# Editing a minibinder against shikimate kinase

The binder covered a patch of helices and loops on shikimate kinase from Arcanobacterium phocae, where charged side chains lay beside nonpolar ones. It was a three-helix minibinder of 65 residues. All structures and binding effects described here came from computer prediction, not laboratory measurement.

Target sequence: MTAIVIIGPDGAGKTTLVAGLETHGYTVADVDTIVAEQLGVSDEDLFTEIPCSQRHVLAGDLIRDLFTDIAAEPETDFAVALPADFFEHEYLSSMVFDAKREARVFVLSLECSVAELVKRLGLFGPRATNIVLPRKELRMWLNERMPQYQKYADWTLDTTGYTLAQMADAVPKHVIMLINSASSPS

Starting binder: RRRFRDARDLLRWLRRVVRNIPNSRLRRIIRETYEEFRREFGDNPSEDDYRALYRYLKRLLRLWR

Folding the sequences together gives this model.
């Protein structure tokens, strides 16, 4: 049984996909959500109110425990969504590489167009303002991160244009079918 | 739900938040966004305008961290 590790930028659909996999019998964890709960803050407040170093220590401890559980429970189907910036920390990234090398995880990278991320995240400034989302700089920044996600990915899924319903149902089914096909001898 | 009384209150929040962000490009973009907000609304923005900026910056930080 191979655990599913989900990576990619916020807004690409990681949380929705994890919830969809849970309805298909997966034991799931969204690392950012759990860290926020442990700290008593909202998901949005996690990145404004909590120092980066504190977030990454807690995320690292949680990921280590989850990967230990994955190794100890080969009969359990796990799905884990990682923080969008997990690869910026060698401790976190090395755990993912080790799990991949040992064939304990399948890494699914989600990606999404800037326009769709803006729409999904509601990145709209105050009304009647000249505040303009810096789309060019955001696109450049996302393009700089793409090789980092692709470095870890076993499969990359572009979620641009999928509805929330598709992300919660059709996409989990495709991911499960992909994993089952890779392990099937026929 | 956070409420800001005036632009100085928002600026104090922004300074605290920015201190927690290591990415210098993102820090610059947040500062420019605040400066543009101040140019558009001057000294006395409505509570709705403060709330909209606050929500926008939180979502930007979530994406661009």
């Amino acid at each position: 049984m191979t655990a599913i590790v989900i990576i990619g930028p916020d807004g690409a659909g990681k949380t929705t996909l994890v919830a969809g996999l849970e309805t298909h019998g997966y034991t799931v964890a969204d690392v950012d959500t759990i860290v926020a709960e442990q700290l008593g803050v909202s998901d949005e407040d996690l990145f404004t109110e909590i120092p980066c170093s504190q977030r990454h220590v807690l995320a690292g401890d949680l990921i280590r425990d989850l990967f230990t559980d994955i190794a100890a429970e080969p009969e359990t189907d796990f799905a884990v969504a990682l923080p969008a910036d997990f690869f910026e920390h060698e401790y976190l990234s090395s755990m993912v590489f080790d799990a991949k090398r040992e064939a304990r995880v399948f890494v699914l990278s989600l990606e999404c167009s800037v326009a769709e991320l803006v729409k999904r995240l509601g990145l709209f400034g105050p009304r009647a303002t000249n505040i303009v989302l810096p789309r060019k700089e955001l696109r450049m920044w996302l393009n700089e991160r793409m090789p980092q996600y692709q470095k870890y990915a076993d499969w990359t899924l572009d979620t641009t244009g999928y509805t929330l319903a598709q992300m919660a149902d059709a996409v989990p089914k495709h991911v499960i079918m992909l994993i089952n096909s890779a392990s099937s001898p026929s | 739900r956070r409420r800001f009384r005036d632009a100085r209150d928002l600026l104090r929040w922004l300074r605290r938040v920015v201190r927690n962000i290591p990415n210098s490009r993102l820090r610059r973009i947040i500062r420019e966004t605040y400066e543009e907000f101040r140019r558009e609304f001057g000294d006395n923005p409505s509570e709705d305008d403060y709330r909209a900026l606050y929500r926008y910056l939180k979502r930007l930080l979530r994406l661009w961290r």

A script chose the edits, all in the binder. Each variant was built from and compared with the working design, the best one so far.

## N20D and A52G

The binder carrying N20D and A52G was predicted to bind about as well as the starting design. In helix 1, D20 met target C52, where asparagine had no lasting partner. In helix 3, glycine loosened the contact with target P126, and binder R16 also lost its salt bridge to target E49. Neither edit was kept.

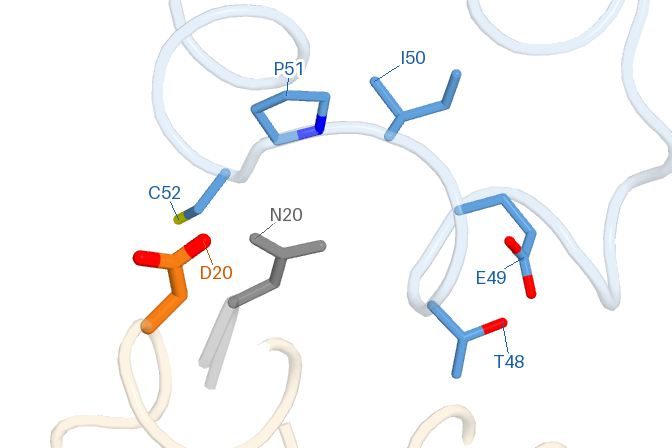
N20D beside target T48 through C52, with the old side chain gray, the new one orange and target residues blue. Each close-up shows one of several predicted models, with close polar atoms joined by dashes; the text counts only contacts that most of the models share.

## A52G and L61V

With A52G and L61V, the modelled binder held the target far more firmly. In helix 3, leucine had rested on target T48, while the shorter, branched valine reached F47 too. G52 again only grazed target P126, and binder N20 gained a hydrogen bond to the target's T48 backbone. A snugger fit at 61 may explain the gain, though L61V was never tested alone. This became the working design.

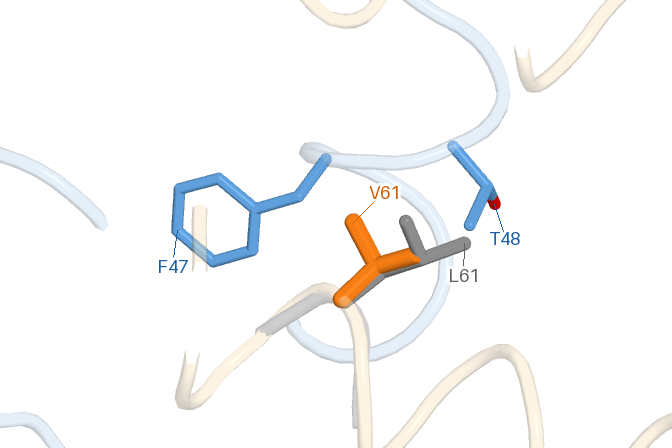
L61V beside target F47 and T48.

## P22W, F37T, L60M and R65V

Together, P22W, F37T, L60M and R65V strongly disfavored predicted binding. Valine at the binder's C-terminus gave up arginine's salt bridges to target D10, D32 and D85, a plausible cost. M60 made weaker contact with target L123, while T37 stayed on target I131. In a binder loop, W22 added target H89 and a hydrogen bond to E88. All were discarded.

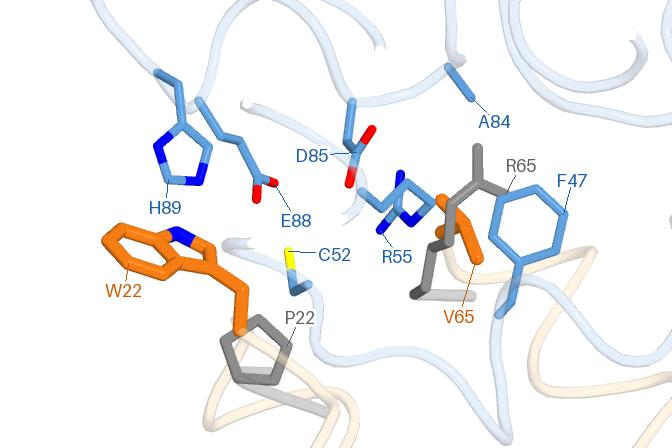
R65V and P22W, with target residues including F47, C52, D85, E88 and H89.

## V17G, I21T, F37W and R65Q

The variant carrying V17G, I21T, F37W and R65Q fell far short of the working design in predicted binding. Q65 hydrogen-bonded to target R55 but, being neutral, could not replace the salt bridges. G17 lost most of valine's contact with target T48, T21 lost a faint one with target F47, and W37 remained on target I131. The blame could not be divided.

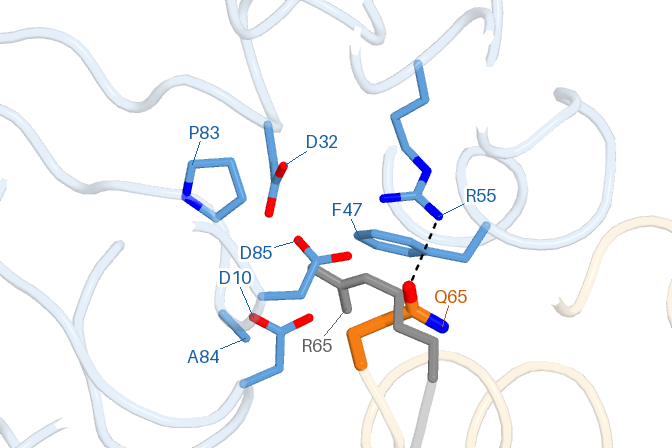
R65Q among target residues including D10, D32, R55 and D85.

## R1S and I29F

With R1S and I29F, the binder was expected to hold the target about as firmly. Position 1 had no stable partner either way. In helix 2, phenylalanine lay against target P134 as isoleucine had, so the extra bulk apparently bought little. The working design stood.

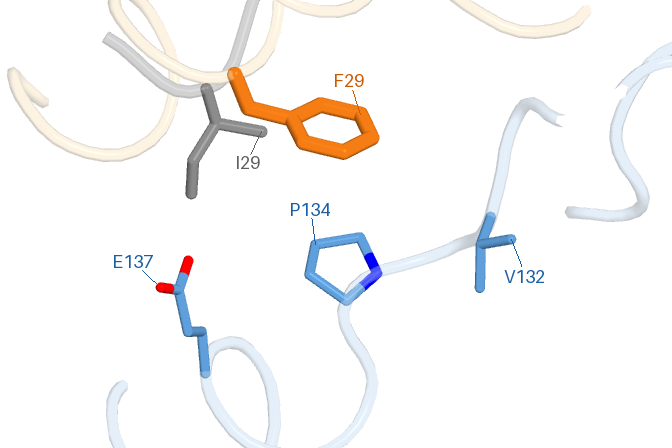
I29F beside target V132, P134 and E137.

## N20F and R65Q

The pairing of N20F and R65Q disfavored binding in the model. F20 spread over target T48 through P51 but lacked asparagine's hydrogen bond to the T48 backbone. Q65 again forfeited the salt bridges, suggesting that added nonpolar contact did not repay the lost polar pairings. Both were dropped.

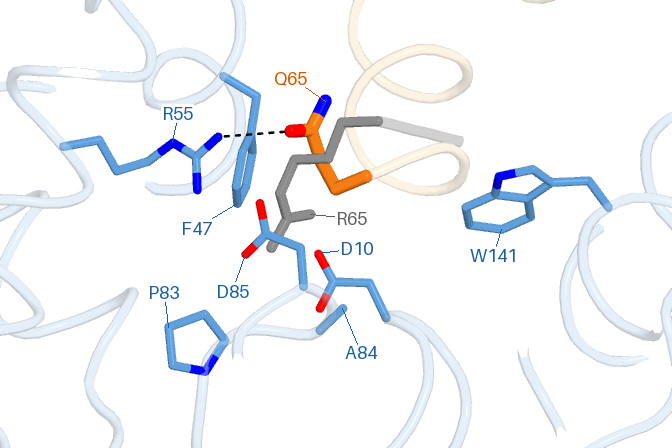
R65Q with target residues including D10, F47, R55 and D85.

## K58N and L63S

The binder carrying K58N and L63S was predicted to bind far worse than the working design, and could not be placed reliably on the target. In helix 3, K58 had paired with target E44 and D45, and L63 had nestled among target L117, L121, L123 and L138. Losing either the charge or the hydrophobic anchor could have been responsible.

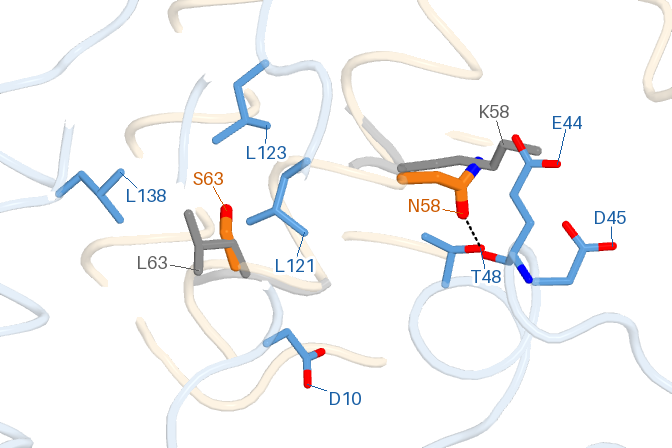
L63S and K58N, with target residues including E44, D45, L121, L123 and L138.

## V17S and W64K

With V17S and W64K, the computed grip on the target was much weaker. Near the end of helix 3, tryptophan had covered target P134, E137, L138 and W141, whereas lysine touched only L133 and W141. A slender, charged chain probably replaced the broad ring poorly, although S17 also loosened the contact with target T48.

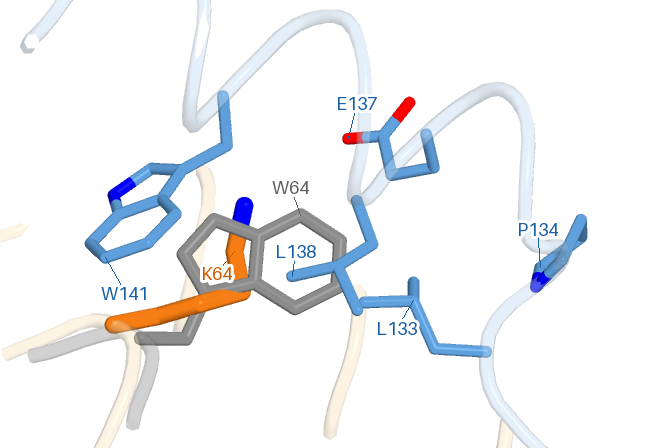
W64K beside target L133, P134, E137, L138 and W141.

## Y56F and R65K

Y56F and R65K together had a roughly neutral influence on predicted binding. F56 kept an aromatic ring against target L123 and G125, exchanging F124 and P126 for L133. K65 retained only the salt bridge to target D10. Preserving ring and charge seemed sufficient, but the working design stayed unchanged.

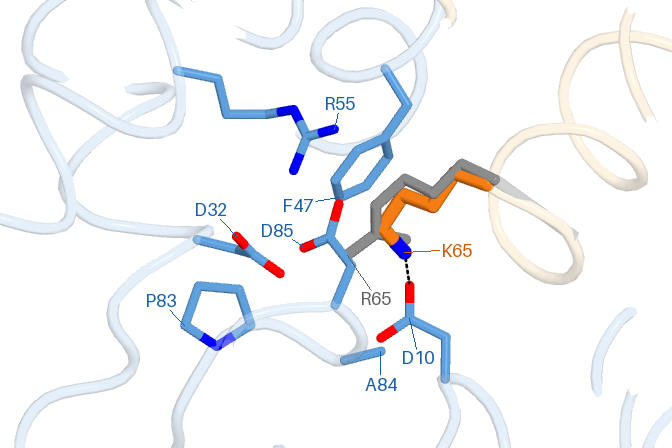
R65K among target residues including D10, D32, F47 and R55.

## Y56K and V61L

The variant carrying Y56K and V61L greatly underperformed the working design in predicted binding, and its position on the target was uncertain. It replaced the ring that had lain along target L123 through P126 with a charged chain, and undid the valine beside target F47 and T48. Either change may have hurt.

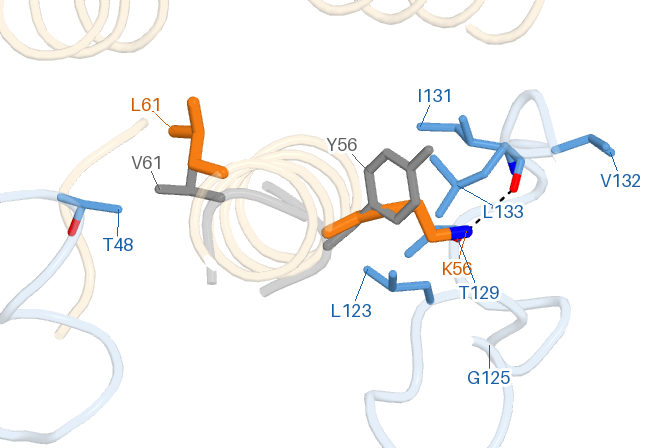
Y56K and V61L, with target residues including T48, L123, G125 and I131.

## F37R and L60E

With F37R and L60E, the binder was predicted to hold the target far less firmly, and no trustworthy arrangement emerged. F37 had leaned on target I131, and L60 on target L123. Placing charges against these nonpolar partners was probably costly, since charged groups resist leaving water.

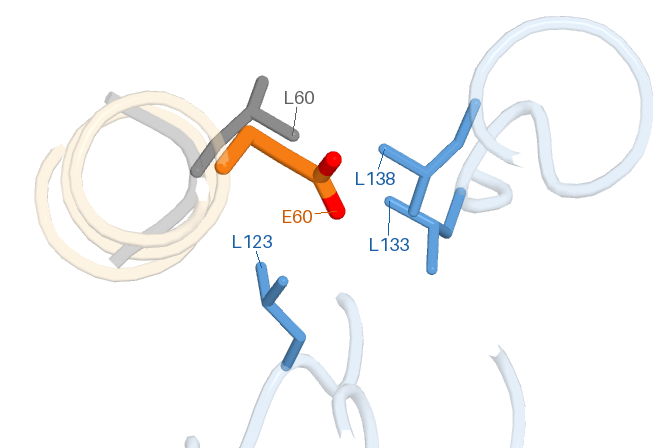
L60E near target L123, L133 and L138, with the variant superimposed on the earlier design's pose.

## R28E, E40R, R59A and L63Y

The combination of R28E, E40R, R59A and L63Y left modelled binding about level. E28 and A59 surrendered salt bridges to target E137 and E44, respectively, and R40 shifted from target T129 to I131. Y63 kept the target's leucine cluster, adding W141 and a hydrogen bond to the L138 backbone. Gains may have offset losses, and none of the edits was kept.

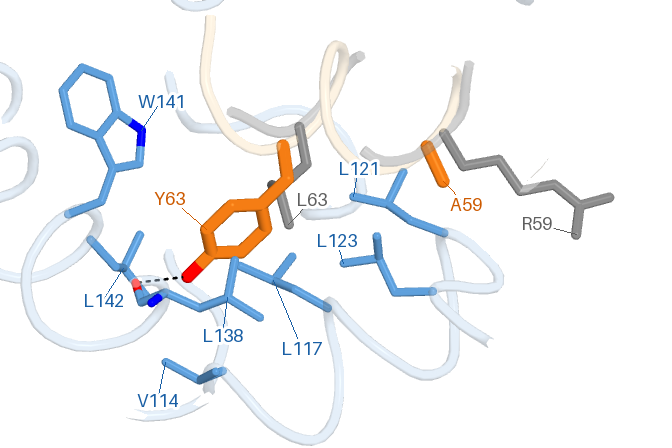
L63Y and R59A, with target residues including L117, L121, L123, L138 and W141.

## R16N and E36H

The binder carrying R16N and E36H roughly matched the working design in predicted binding. N16 lost arginine's salt bridge to target E49. In helix 2, H36 stayed on target I131 and added a hydrogen bond to the N130 backbone. This looked like an even trade and was not adopted.

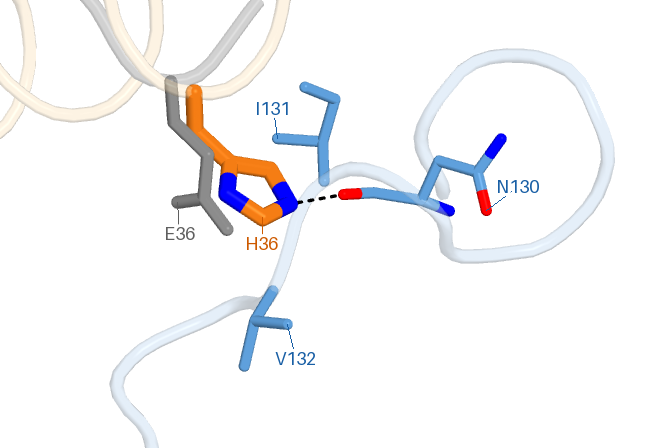
E36H beside target N130, I131 and V132.

## I29N, F37R, L53F and Y56W

With I29N, F37R, L53F and Y56W, the modelled binder held the target less firmly. F53 pressed closer to target P126 and I131, and W56 hydrogen-bonded to the target's L123 backbone. However, N29 left target P134, R37 left target I131, and binder N20 lost its contacts with target T48, I50 and P51. These losses may have outweighed the larger rings.

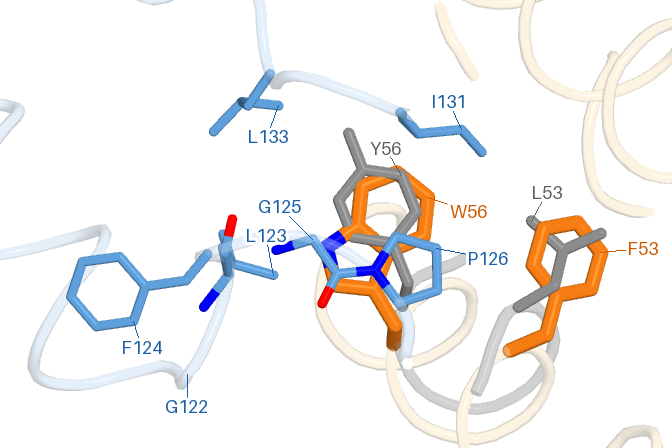
Y56W and L53F along target G122 through P126, with I131 and L133.

## N20D, E40Q, L53I and R59Q

As a set, N20D, E40Q, L53I and R59Q favored predicted binding. D20 traded the hydrogen bond to target T48 for one to the C52 backbone and a salt bridge with target R55. Q40 moved from target T129 to N130, and I53 settled onto target P126. Q59 lost the bridge to target E44 but hydrogen-bonded to the L121 backbone. The new charge pair, absent when N20D was tried earlier, may have helped, though no edit was isolated. All four entered the working design.

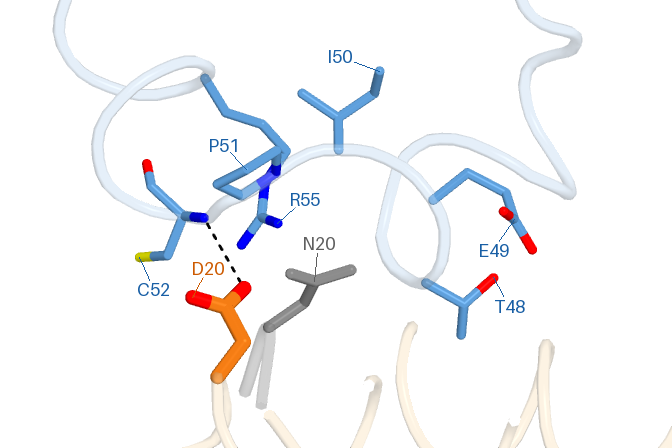
N20D beside target T48 through C52 and R55.

## F41V, D49E, L63F and R65M

The variant carrying F41V, D49E, L63F and R65M underperformed the new working design in predicted binding. F63 extended leucine's contacts to target W141 and L142, while V41 and E49 only brushed the target. M65 kept target F47 but lost the bridges to D10 and D85, and binder D20 lost its bridge to target R55. The missing charge pairs were a likely cause.

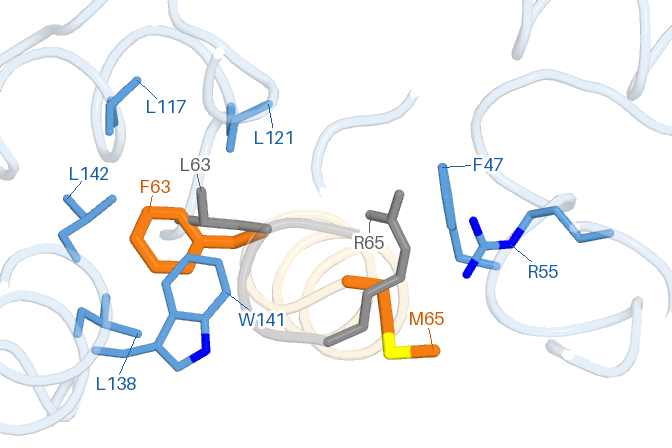
L63F and R65M, with target residues including F47, R55, L121, W141 and L142.

## The resulting design

The best design carried N20D, E40Q, A52G, L53I, R59Q and L61V. It was predicted to bind far better than the start, with a confidently modelled interface.

Final binder: RRRFRDARDLLRWLRRVVRDIPNSRLRRIIRETYEEFRRQFGDNPSEDDYRGIYRYLKQLVRLWR

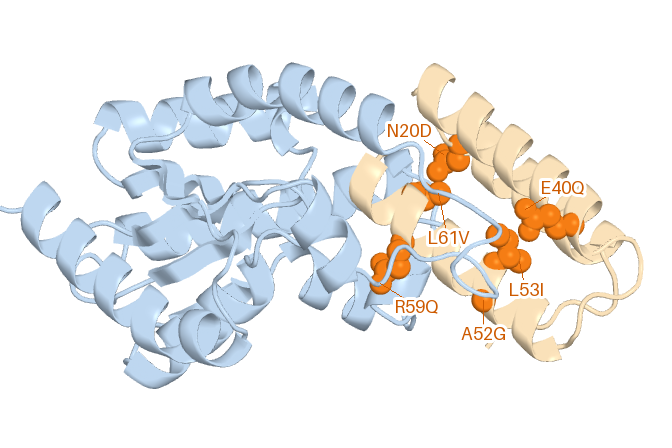
The whole final complex, with the target pale blue, the binder pale orange and side chains differing from the start as orange spheres.

## What this target wants from a binder

Helix 3 and the C-terminus carried much of the interface. Because edits came in groups, individual preferences remained inferences.

The predictions favored an aromatic ring at binder position 56 along the target's L123 loop, valine at 61 against target F47 and T48, a large nonpolar group at 63 in the target's leucine cluster, and tryptophan at 64 beside target W141. They also favored positive charge at binder 65, facing target D10, since every variant with a neutral replacement fared worse. Binder K58 and R62 supplied further salt bridges to the target's acidic residues, and the best design paired D20 with target R55.

The predictions argued against shrinking binder V17, replacing F37, or putting charged or small polar side chains at 56, 60, 63 and 64. Extra contacts did not reliably improve modelled binding when these anchors or the C-terminal charge were lost.